# Minibinder mutations against a gingipain propeptide domain-containing protein

The binder covers a surface of strands and loops on a bacterial gingipain propeptide domain-containing protein. This surface combines a patch of phenylalanines, polar groups around it, an exposed strand edge and a short C-terminal helix. The 80-residue starting binder lays its sheet over the patch, pairs one strand with the exposed edge and brings its first helix against the target's C-terminal stretch.

Target sequence: MKKLIMAFAGLILSLGLMQSVDAKTIQVSALEDFNTTNPPAEIHVQMNANTRLDYDLMLFQGFQVTGKVVPQNGGFVFVPVSYVNFQEESLPITKEFPAVYKGRAGLIRQNQPFFLVFPDNGPDTFQYYVPSVSDMD

Starting binder: DEHKINKIGVKVLRAIRSMSLEELEEYSKKTIRDLGLEVLSAHISERLNWLFVEFRDPDGNKFLLIVDKSTLEVMVVVMN

Co-folded model of the target and the binder:
Amino acid sequence: MKKLIMAFAGLILSLGLMQSVDAKTIQVSALEDFNTTNPPAEIHVQMNANTRLDYDLMLFQGFQVTGKVVPQNGGFVFVPVSYVNFQEESLPITKEFPAVYKGRAGLIRQNQPFFLVFPDNGPDTFQYYVPSVSDMD
Amino acid sequence: DEHKINKIGVKVLRAIRSMSLEELEEYSKKTIRDLGLEVLSAHISERLNWLFVEFRDPDGNKFLLIVDKSTLEVMVVVMN
Repeated sequence: MKKLIMAFAGLILSLGLMQSVDAKTIQVSALEDFNTTNPPAEIHVQMNANTRLDYDLMLFQGFQVTGKVVPQNGGFVFVPVSYVNFQEESLPITKEFPAVYKGRAGLIRQNQPFFLVFPDNGPDTFQYYVPSVSDMD
Repeated sequence: DEHKINKIGVKVLRAIRSMSLEELEEYSKKTIRDLGLEVLSAHISERLNWLFVEFRDPDGNKFLLIVDKSTLEVMVVVMN
């Protein structure tokens, strides 16, 4: 060890993941105006890509995710607390998937896309099949 | 079974221009069942102009058929 980053080091030590954490960068759209330097306690975003946060937690493009916002160094950490599934039901997210805002400080406008960096400690990536015209004959 | 998944996608893609979302829902359910798979749920999002059909193979693997009527695209997502 070396120097300890109090809050961050405590989290790392408690998880036992000292050396590396896989991450994925996901684009979302703001569903309201907010300022990253004085953000509200909670925001709503729309997913702009399909992503899997856990083997049983899939977030679908076009659907809302609600999360708490923790201010951090001119940006914020987004912690999802609920999502809308493909059946348009709002379901809770009980595990923590803290996502770091990746962008400039300042105003984010409603419908403005921005990037969140989620932890990617899950089993697999989003897997899908696309039927092709060549398979159709 | 990947072979059956592709057949479902292809059949739905062939029908996507000629059927409404409601017709595609029934057609998709029938196509899935005809291949020996189980339909678990279906949903039409009018906001997205999408159809979702969740289904399961005999081994318990779950899949989600997604039909985008606006772009005329079809995909099948592996759920788990």

All structures and binding effects here are model predictions, and none is an experimental finding. Each mutant is built on the incumbent, the best design so far, and compared with it. Mutations always refer to the binder.

## 1. L64R

Binder Leu64, in the third strand, rests against target Phe60 and Phe86. L64R is expected to weaken binding greatly, and the starting design stays. The mutant cannot be placed reliably on the target. Arginine probably brings a charge between two aromatic rings, where a compact hydrocarbon side chain fits more comfortably.

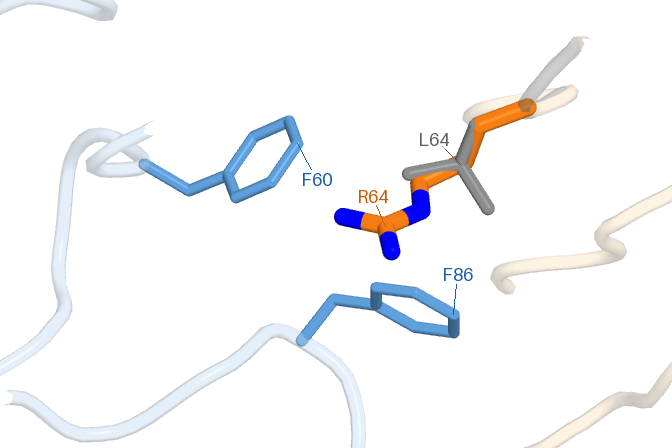
L64R overlaid on the earlier pose beside target Phe60 and Phe86, with the old side chain gray, the new one orange and target residues blue. These views use one predicted model apiece and draw its polar contacts as dashes; the text counts only contacts that most of the models share.

## 2. W50R

Binder Trp50, in the second strand, only grazes target Gln61. Looking at W50R, the predicted binding verdict is favorable, and this mutant becomes the incumbent.

Arg50 hydrogen-bonds to the backbone of target Gln61. Nearby, binder Arg47 gains contacts with target Gln46 and Gln64, while a little packing shifts around the phenylalanine patch. A long, flexible hydrogen-bond donor seems to suit this polar rim better than a bulky ring.

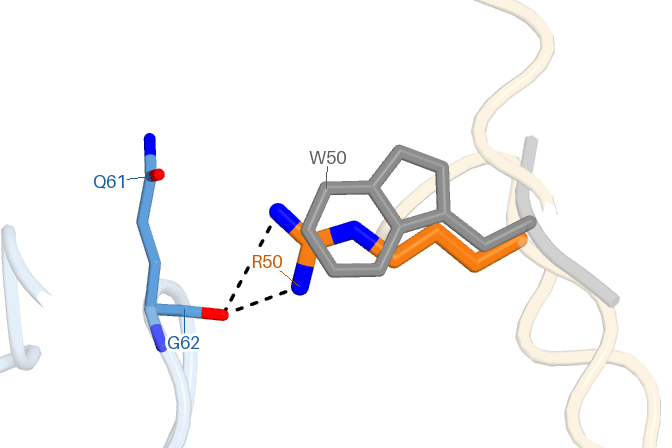
W50R with target Gln61 and Gly62.

## 3. R47S

From a loop, binder Arg47 hydrogen-bonds to target Gln46 and the backbone of Gly62, and lies against Gln64. The predicted consequence of R47S is severely weakened binding, so Arg47 stays. No dependable bound structure emerges. Serine can form hydrogen bonds, but is probably too short to reach these partners.

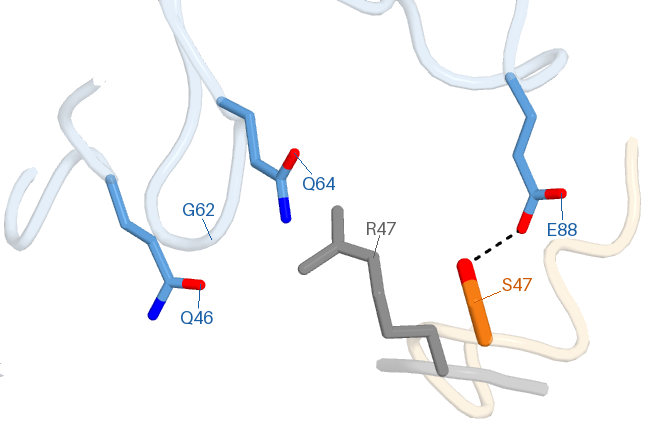
R47S with target Gln46, Gly62, Gln64 and Glu88.

## 4. L13Y+R50T

Binder Leu13, in the first helix, contacts target Pro131 and Val133, while binder Arg50 bonds to the backbone of target Gln61. Against the incumbent, the L13Y+R50T mutant is predicted to bind far more weakly, and neither mutation is kept.

Tyr13 retains only the Pro131 contact, and Thr50 has no lasting partner. Binder Phe52 and Val77 also lose target Phe63 and Met58, respectively, although binder Arg14 gains a salt bridge to target Asp137. The missing Gln61 bond is a plausible cause, but the two mutations cannot be judged separately.

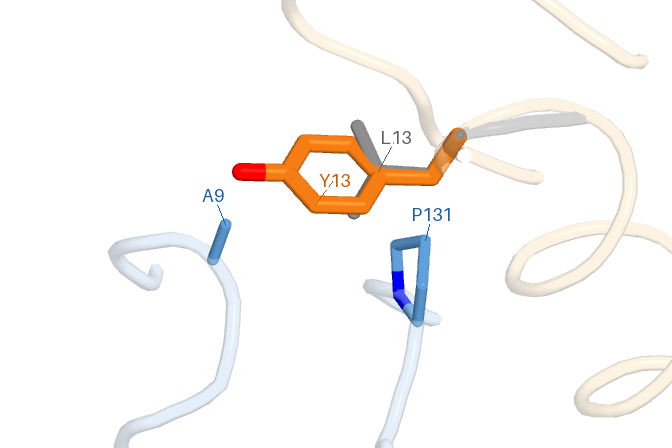
L13Y with target Ala9 and Pro131, the old binder overlaid on the new pose.

## 5. R47V

Binder Arg47 reaches target Gln46, Gly62 and Gln64. The computed result for R47V is much weaker binding to the target, and the incumbent stands. The mutant's placement is uncertain. Valine is short and its side chain offers no hydrogen bond. Together with the serine result, this suggests that the site needs a donor with long reach.

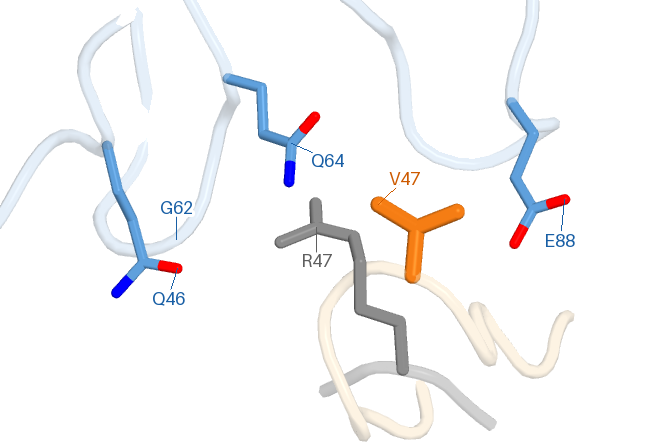
R47V with target Gln46, Gly62, Gln64 and Glu88.

## 6. F52L

Binder Phe52, in the second strand, lies against target Phe63 and Phe86. F52L is expected to weaken binding sharply and is dropped. No trustworthy complex is obtained. Leucine is also hydrophobic, but it probably cannot replace the broad, flat ring that meets the two target aromatics.

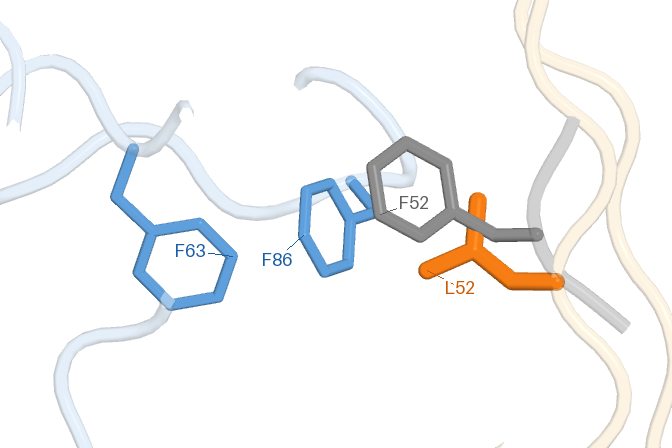
F52L with target Phe63 and Phe86.

## 7. E54W

Binder Glu54, further along the same strand, leans on target Phe86. For E54W, the modelled binding verdict is strongly unfavorable, so Glu54 remains. The mutant has no well-defined position on the target. Tryptophan might look like a natural partner for phenylalanine, but its rigid bulk may not fit where the slimmer glutamate does.

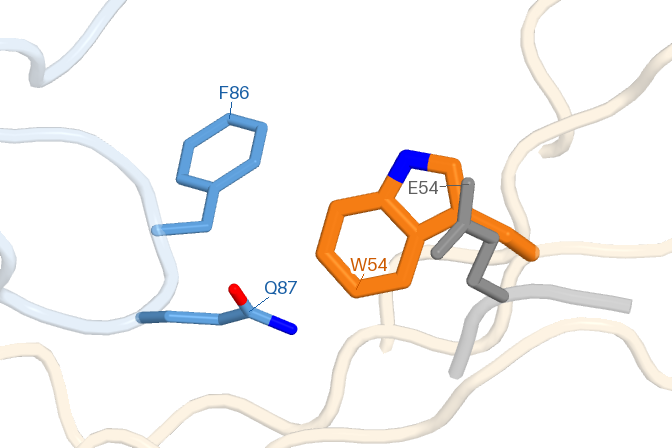
E54W with target Phe86 and Gln87.

## 8. S45R+F52I

Binder Ser45, in the first strand, hydrogen-bonds to target Glu88, and binder Phe52 contacts target Phe63 and Phe86. The predicted consequence of S45R+F52I is a large loss of binding, and both mutations are discarded.

The bound arrangement is unresolved. Arginine could in principle pair with Glu88, but may be too long for a gap that serine spans. Removing the Phe52 ring could be enough by itself, as F52L suggests, so this mutant says little about position 45.

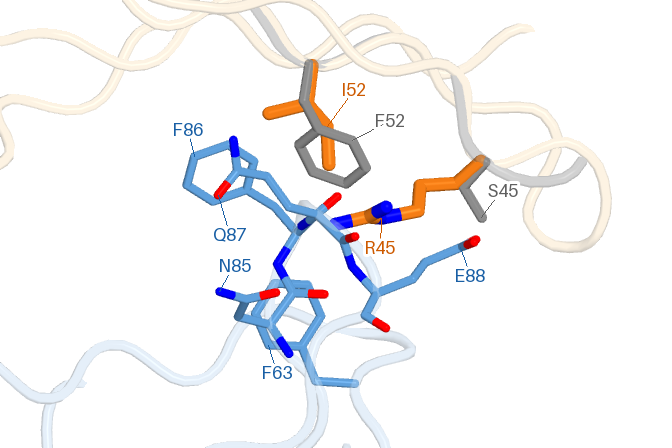
S45R+F52I overlaid on the earlier pose, with target Phe63, Asn85, Phe86, Gln87 and Glu88.

## 9. G9S

Binder Gly9, in the first helix, makes only glancing contact with target Pro131. Compared with the incumbent, the G9S mutant is predicted to bind more tightly, and it takes over, carrying W50R with it.

Ser9 sits against Pro131. Binder Asn6 and Lys7 gain contacts with target Ser132 and Met136, respectively, while binder Phe52 loses target Phe63. The small side chain may fill a gap, and replacing glycine may also steady the helix.

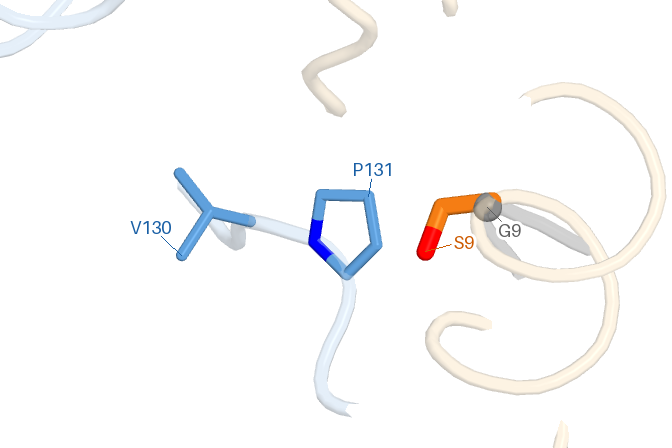
G9S with target Val130 and Pro131, the old binder overlaid on the new pose.

## 10. E46Q

Binder Glu46, in a loop, just brushes target Glu88. Computed binding for E46Q is essentially unaltered, and the incumbent is retained. Gln46 of the binder is equally marginal to the interface. Removing a negative charge near a target glutamate might seem useful, but the two are probably too loosely associated for it to matter.

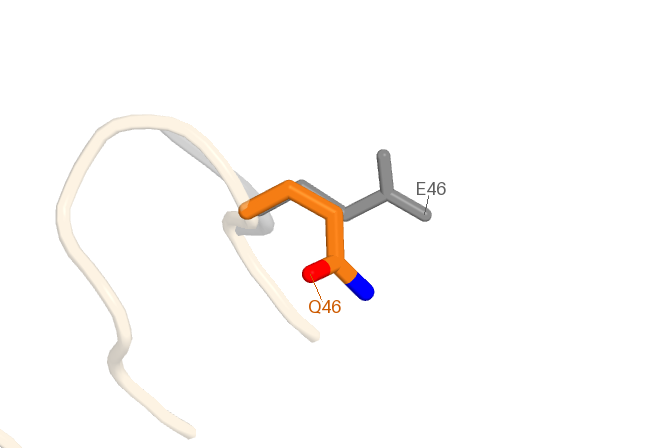
E46Q, with no target residue close enough to draw.

## 11. E2R

Binder Glu2, at the start of the first helix, touches target Tyr129. E2R is expected to leave binding about as it is and is not adopted. Arg2 makes the same contact. Since reversing the charge has so little effect, the ring probably meets the hydrocarbon part of either side chain.

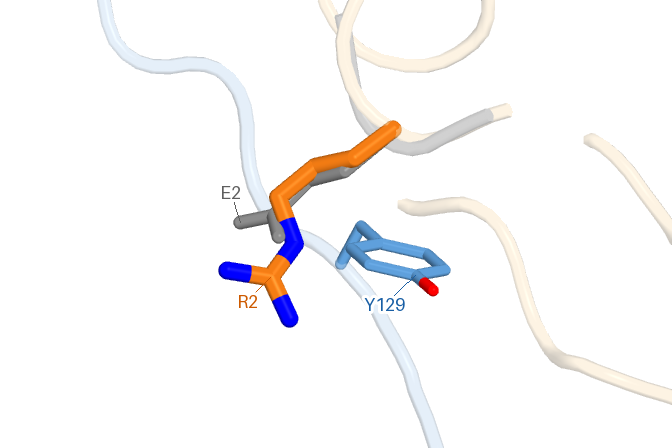
E2R with target Tyr129.

## 12. R50F

In the incumbent, binder Arg50 hydrogen-bonds to both the backbone and the side chain of target Gln61. Looking at R50F, the predicted binding verdict is very unfavorable, and Arg50 stays.

Phe50 rests against Gln61 without either bond, and binder Ser45 loses its hydrogen bond to target Glu88. Arginine has now fared better than both tryptophan and phenylalanine, which suggests that hydrogen bonding to Gln61 counts for more than covering it with a ring.

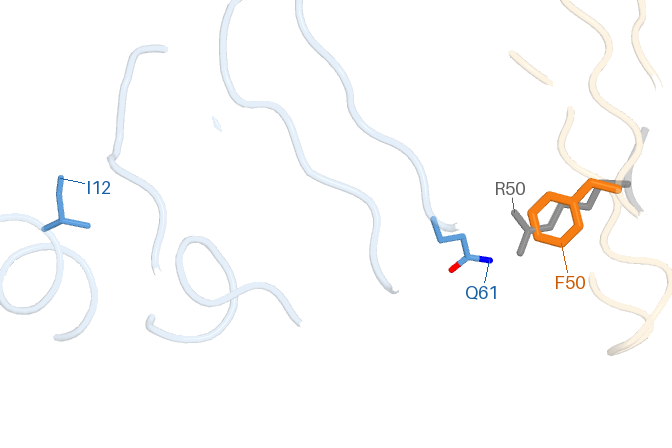
R50F with target Ile12 and Gln61.

## 13. H3L

Binder His3, early in the first helix, lightly touches target Asp135 and Met136. The modelled consequence of H3L is greatly weakened binding, so the mutation is set aside. The complex can no longer be modelled with confidence. Histidine's faint contacts do not explain so large an effect.

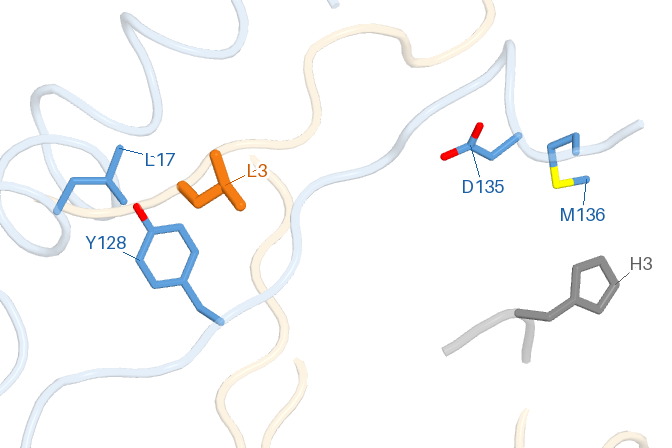
H3L overlaid on the earlier pose, with target Leu17, Tyr128, Asp135 and Met136.

## 14. S9L+V74P

Binder Ser9, in the first helix, and Val74, in the fourth strand, both contact target Pro131. The S9L+V74P mutant and the incumbent are predicted to bind about the same, and the incumbent keeps its place.

Leu9 extends across target Tyr129, Val130 and Pro131, and Pro74 maintains the Pro131 contact. Binder Val76 gains packing with target Tyr129, while binder Val10 loses Pro131. Leucine's wider coverage might offset a cost of putting proline in a strand, or both mutations might be neutral.

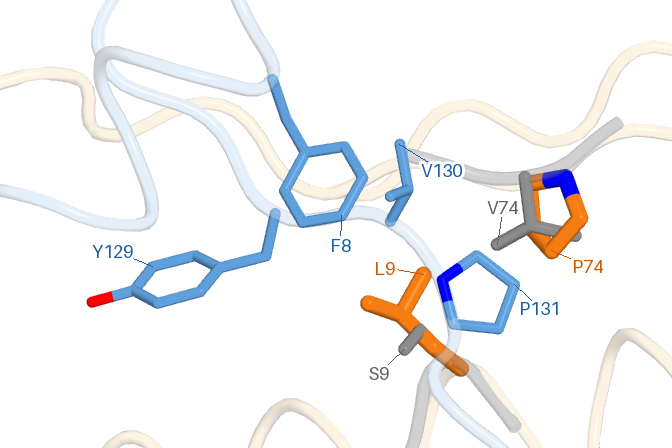
S9L+V74P with target Phe8, Tyr129, Val130 and Pro131.

## 15. N6Y

Binder Asn6, in the first helix, nestles against target Ser132 and hydrogen-bonds to its backbone. The computed result for N6Y is weaker binding to the target, so Asn6 is kept.

Tyr6 preserves the hydrogen bond and reaches target Pro131 and Asp135, and binder Val76 gains packing with target Tyr129. However, binder Lys7 loses target Met136, and binder Val10 loses target Val133. The larger ring may nudge the two helices out of their close fit.

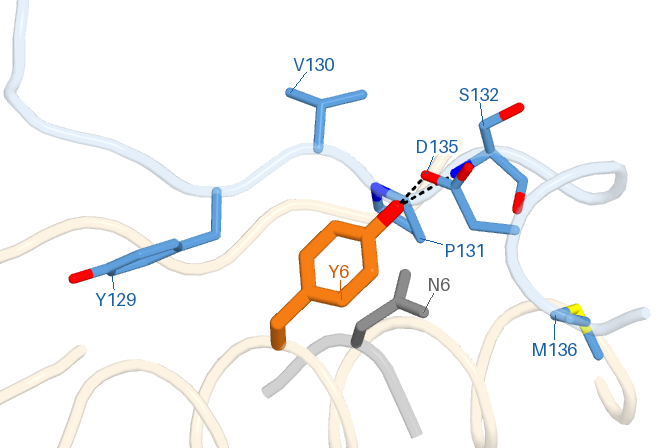
N6Y with target Tyr129, Val130, Pro131, Ser132, Asp135 and Met136.

## 16. L48R

Binder Leu48, in the loop before the second strand, sits against target Gly62 and Phe63. L48R is expected to weaken binding drastically and is not carried forward. The mutant settles into no reliable binding mode. Although arginine suits binder positions 47 and 50, this position faces the aromatic patch, where a charge is probably costly to bury.

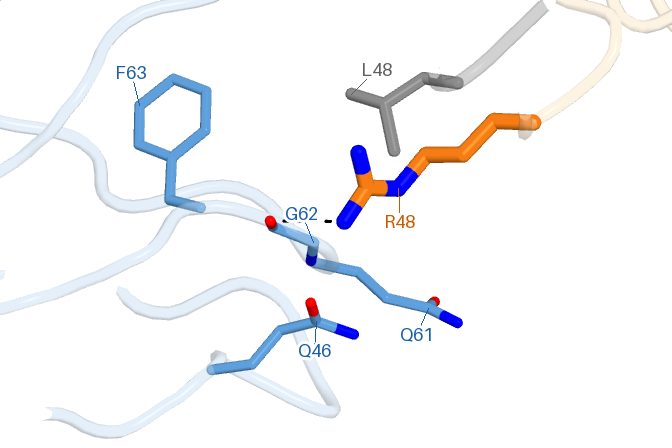
L48R with target Gln46, Gln61, Gly62 and Phe63.

## 17. R17E+L72Q

Neither binder Arg17, in the first helix, nor Leu72, in the fourth strand, has a persistent target contact. For R17E+L72Q, the predicted binding verdict is strongly favorable. This mutant becomes the incumbent, adding both mutations to W50R+G9S.

Glu17 and Gln72 also stay clear of the target. Elsewhere, binder Phe52 regains target Phe63, the backbone of binder Met79 regains a hydrogen bond to target Arg52, and binder Arg47 loses target Gln64. These shifts hardly explain the size of the gain. An effect on the binder's own fold or surface charge is possible, and neither mutation can be credited alone.

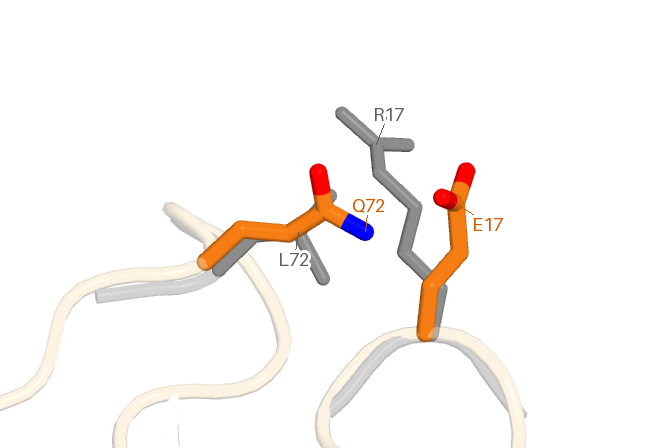
R17E+L72Q, with no target residue close enough to draw.

## 18. V10F

Binder Val10, in the first helix, fits against target Pro131, Val133 and Met136. The predicted consequence of V10F is weakened binding, and the incumbent is unchanged. Phe10 touches the same residues, but binder Lys7 loses target Met136. The extra bulk finds no new partner and may push the neighboring helix turn away.

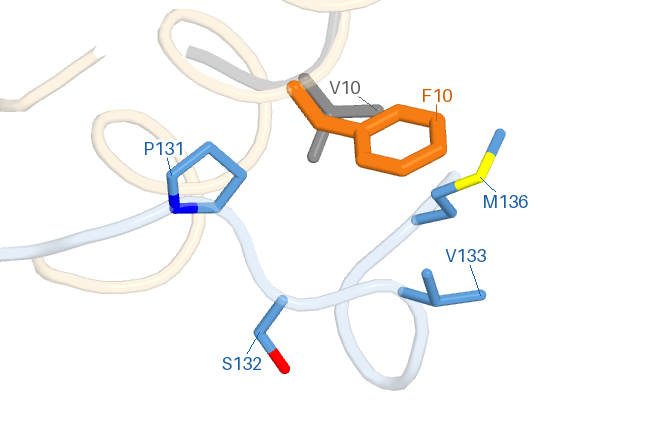
V10F with target Pro131, Ser132, Val133 and Met136.

## 19. V10A

Binder Val10 again starts in contact with target Pro131, Val133 and Met136. Relative to the incumbent, the V10A mutant is predicted to bind more weakly, so valine stays.

Ala10 touches target Asp135 and Met136 but lets go of Pro131 and Val133. Binder Asn6 trades target Ser132 for Asp135, and binder Arg14 engages target Met136 as Lys7 loses it. With larger and smaller residues both faring worse, this site appears to favor a medium-sized hydrophobic side chain.

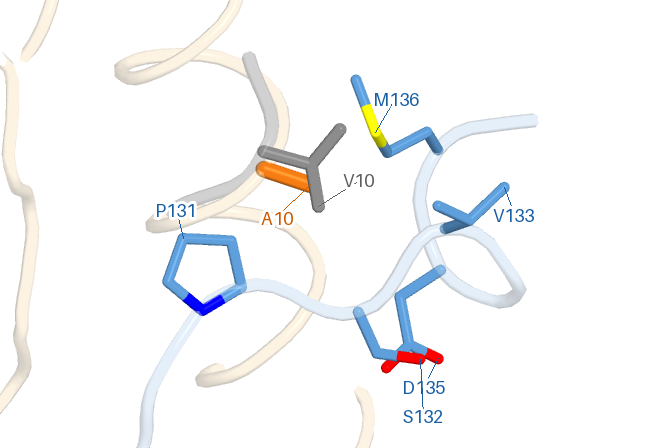
V10A with target Pro131, Ser132, Val133, Asp135 and Met136.

## The best design

The best design carries G9S+R17E+W50R+L72Q. It is predicted to bind far better than the starting binder, and its interface is modelled with confidence.

Final sequence: DEHKINKISVKVLRAIESMSLEELEEYSKKTIRDLGLEVLSAHISERLNRLFVEFRDPDGNKFLLIVDKSTQEVMVVVMN

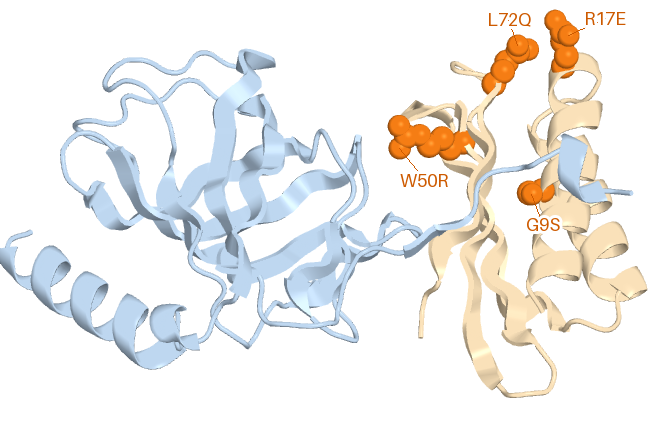
The whole final complex, with the target pale blue, the binder pale orange and side chains that differ from the start shown as orange spheres.

## What this target wants from a binder

Over target Phe60, Phe63 and Phe86, the predictions favor hydrophobic binder residues: leucines at 48 and 64 and an aromatic ring at 52. At the polar rim, they favor long donors, with binder Arg47 and Arg50 reaching the backbone of target Gly62 and Gln61, respectively.

Along the target's Pro131 to Met136 stretch, the predictions favor a close-fitting helix with asparagine at 6, serine over glycine at 9 and valine at 10. Binder positions 2 and 46 tolerate the charge changes tried. His3 and the Glu17/Gln72 pair are worth keeping despite little or no direct contact.

The modelled interface also relies on contacts that no mutant tests directly. Binder Val76 and Val78 pair through their backbones with target Tyr129 and Gln127, and binder Ser41 and His43 hydrogen-bond to target Gln87 and Glu88, respectively.

The predictions argue against arginine at binder positions 48 and 64, short side chains at 47, loss of the ring at 52, alanine at 10, and bulky aromatics at 6, 10, 50 or 54.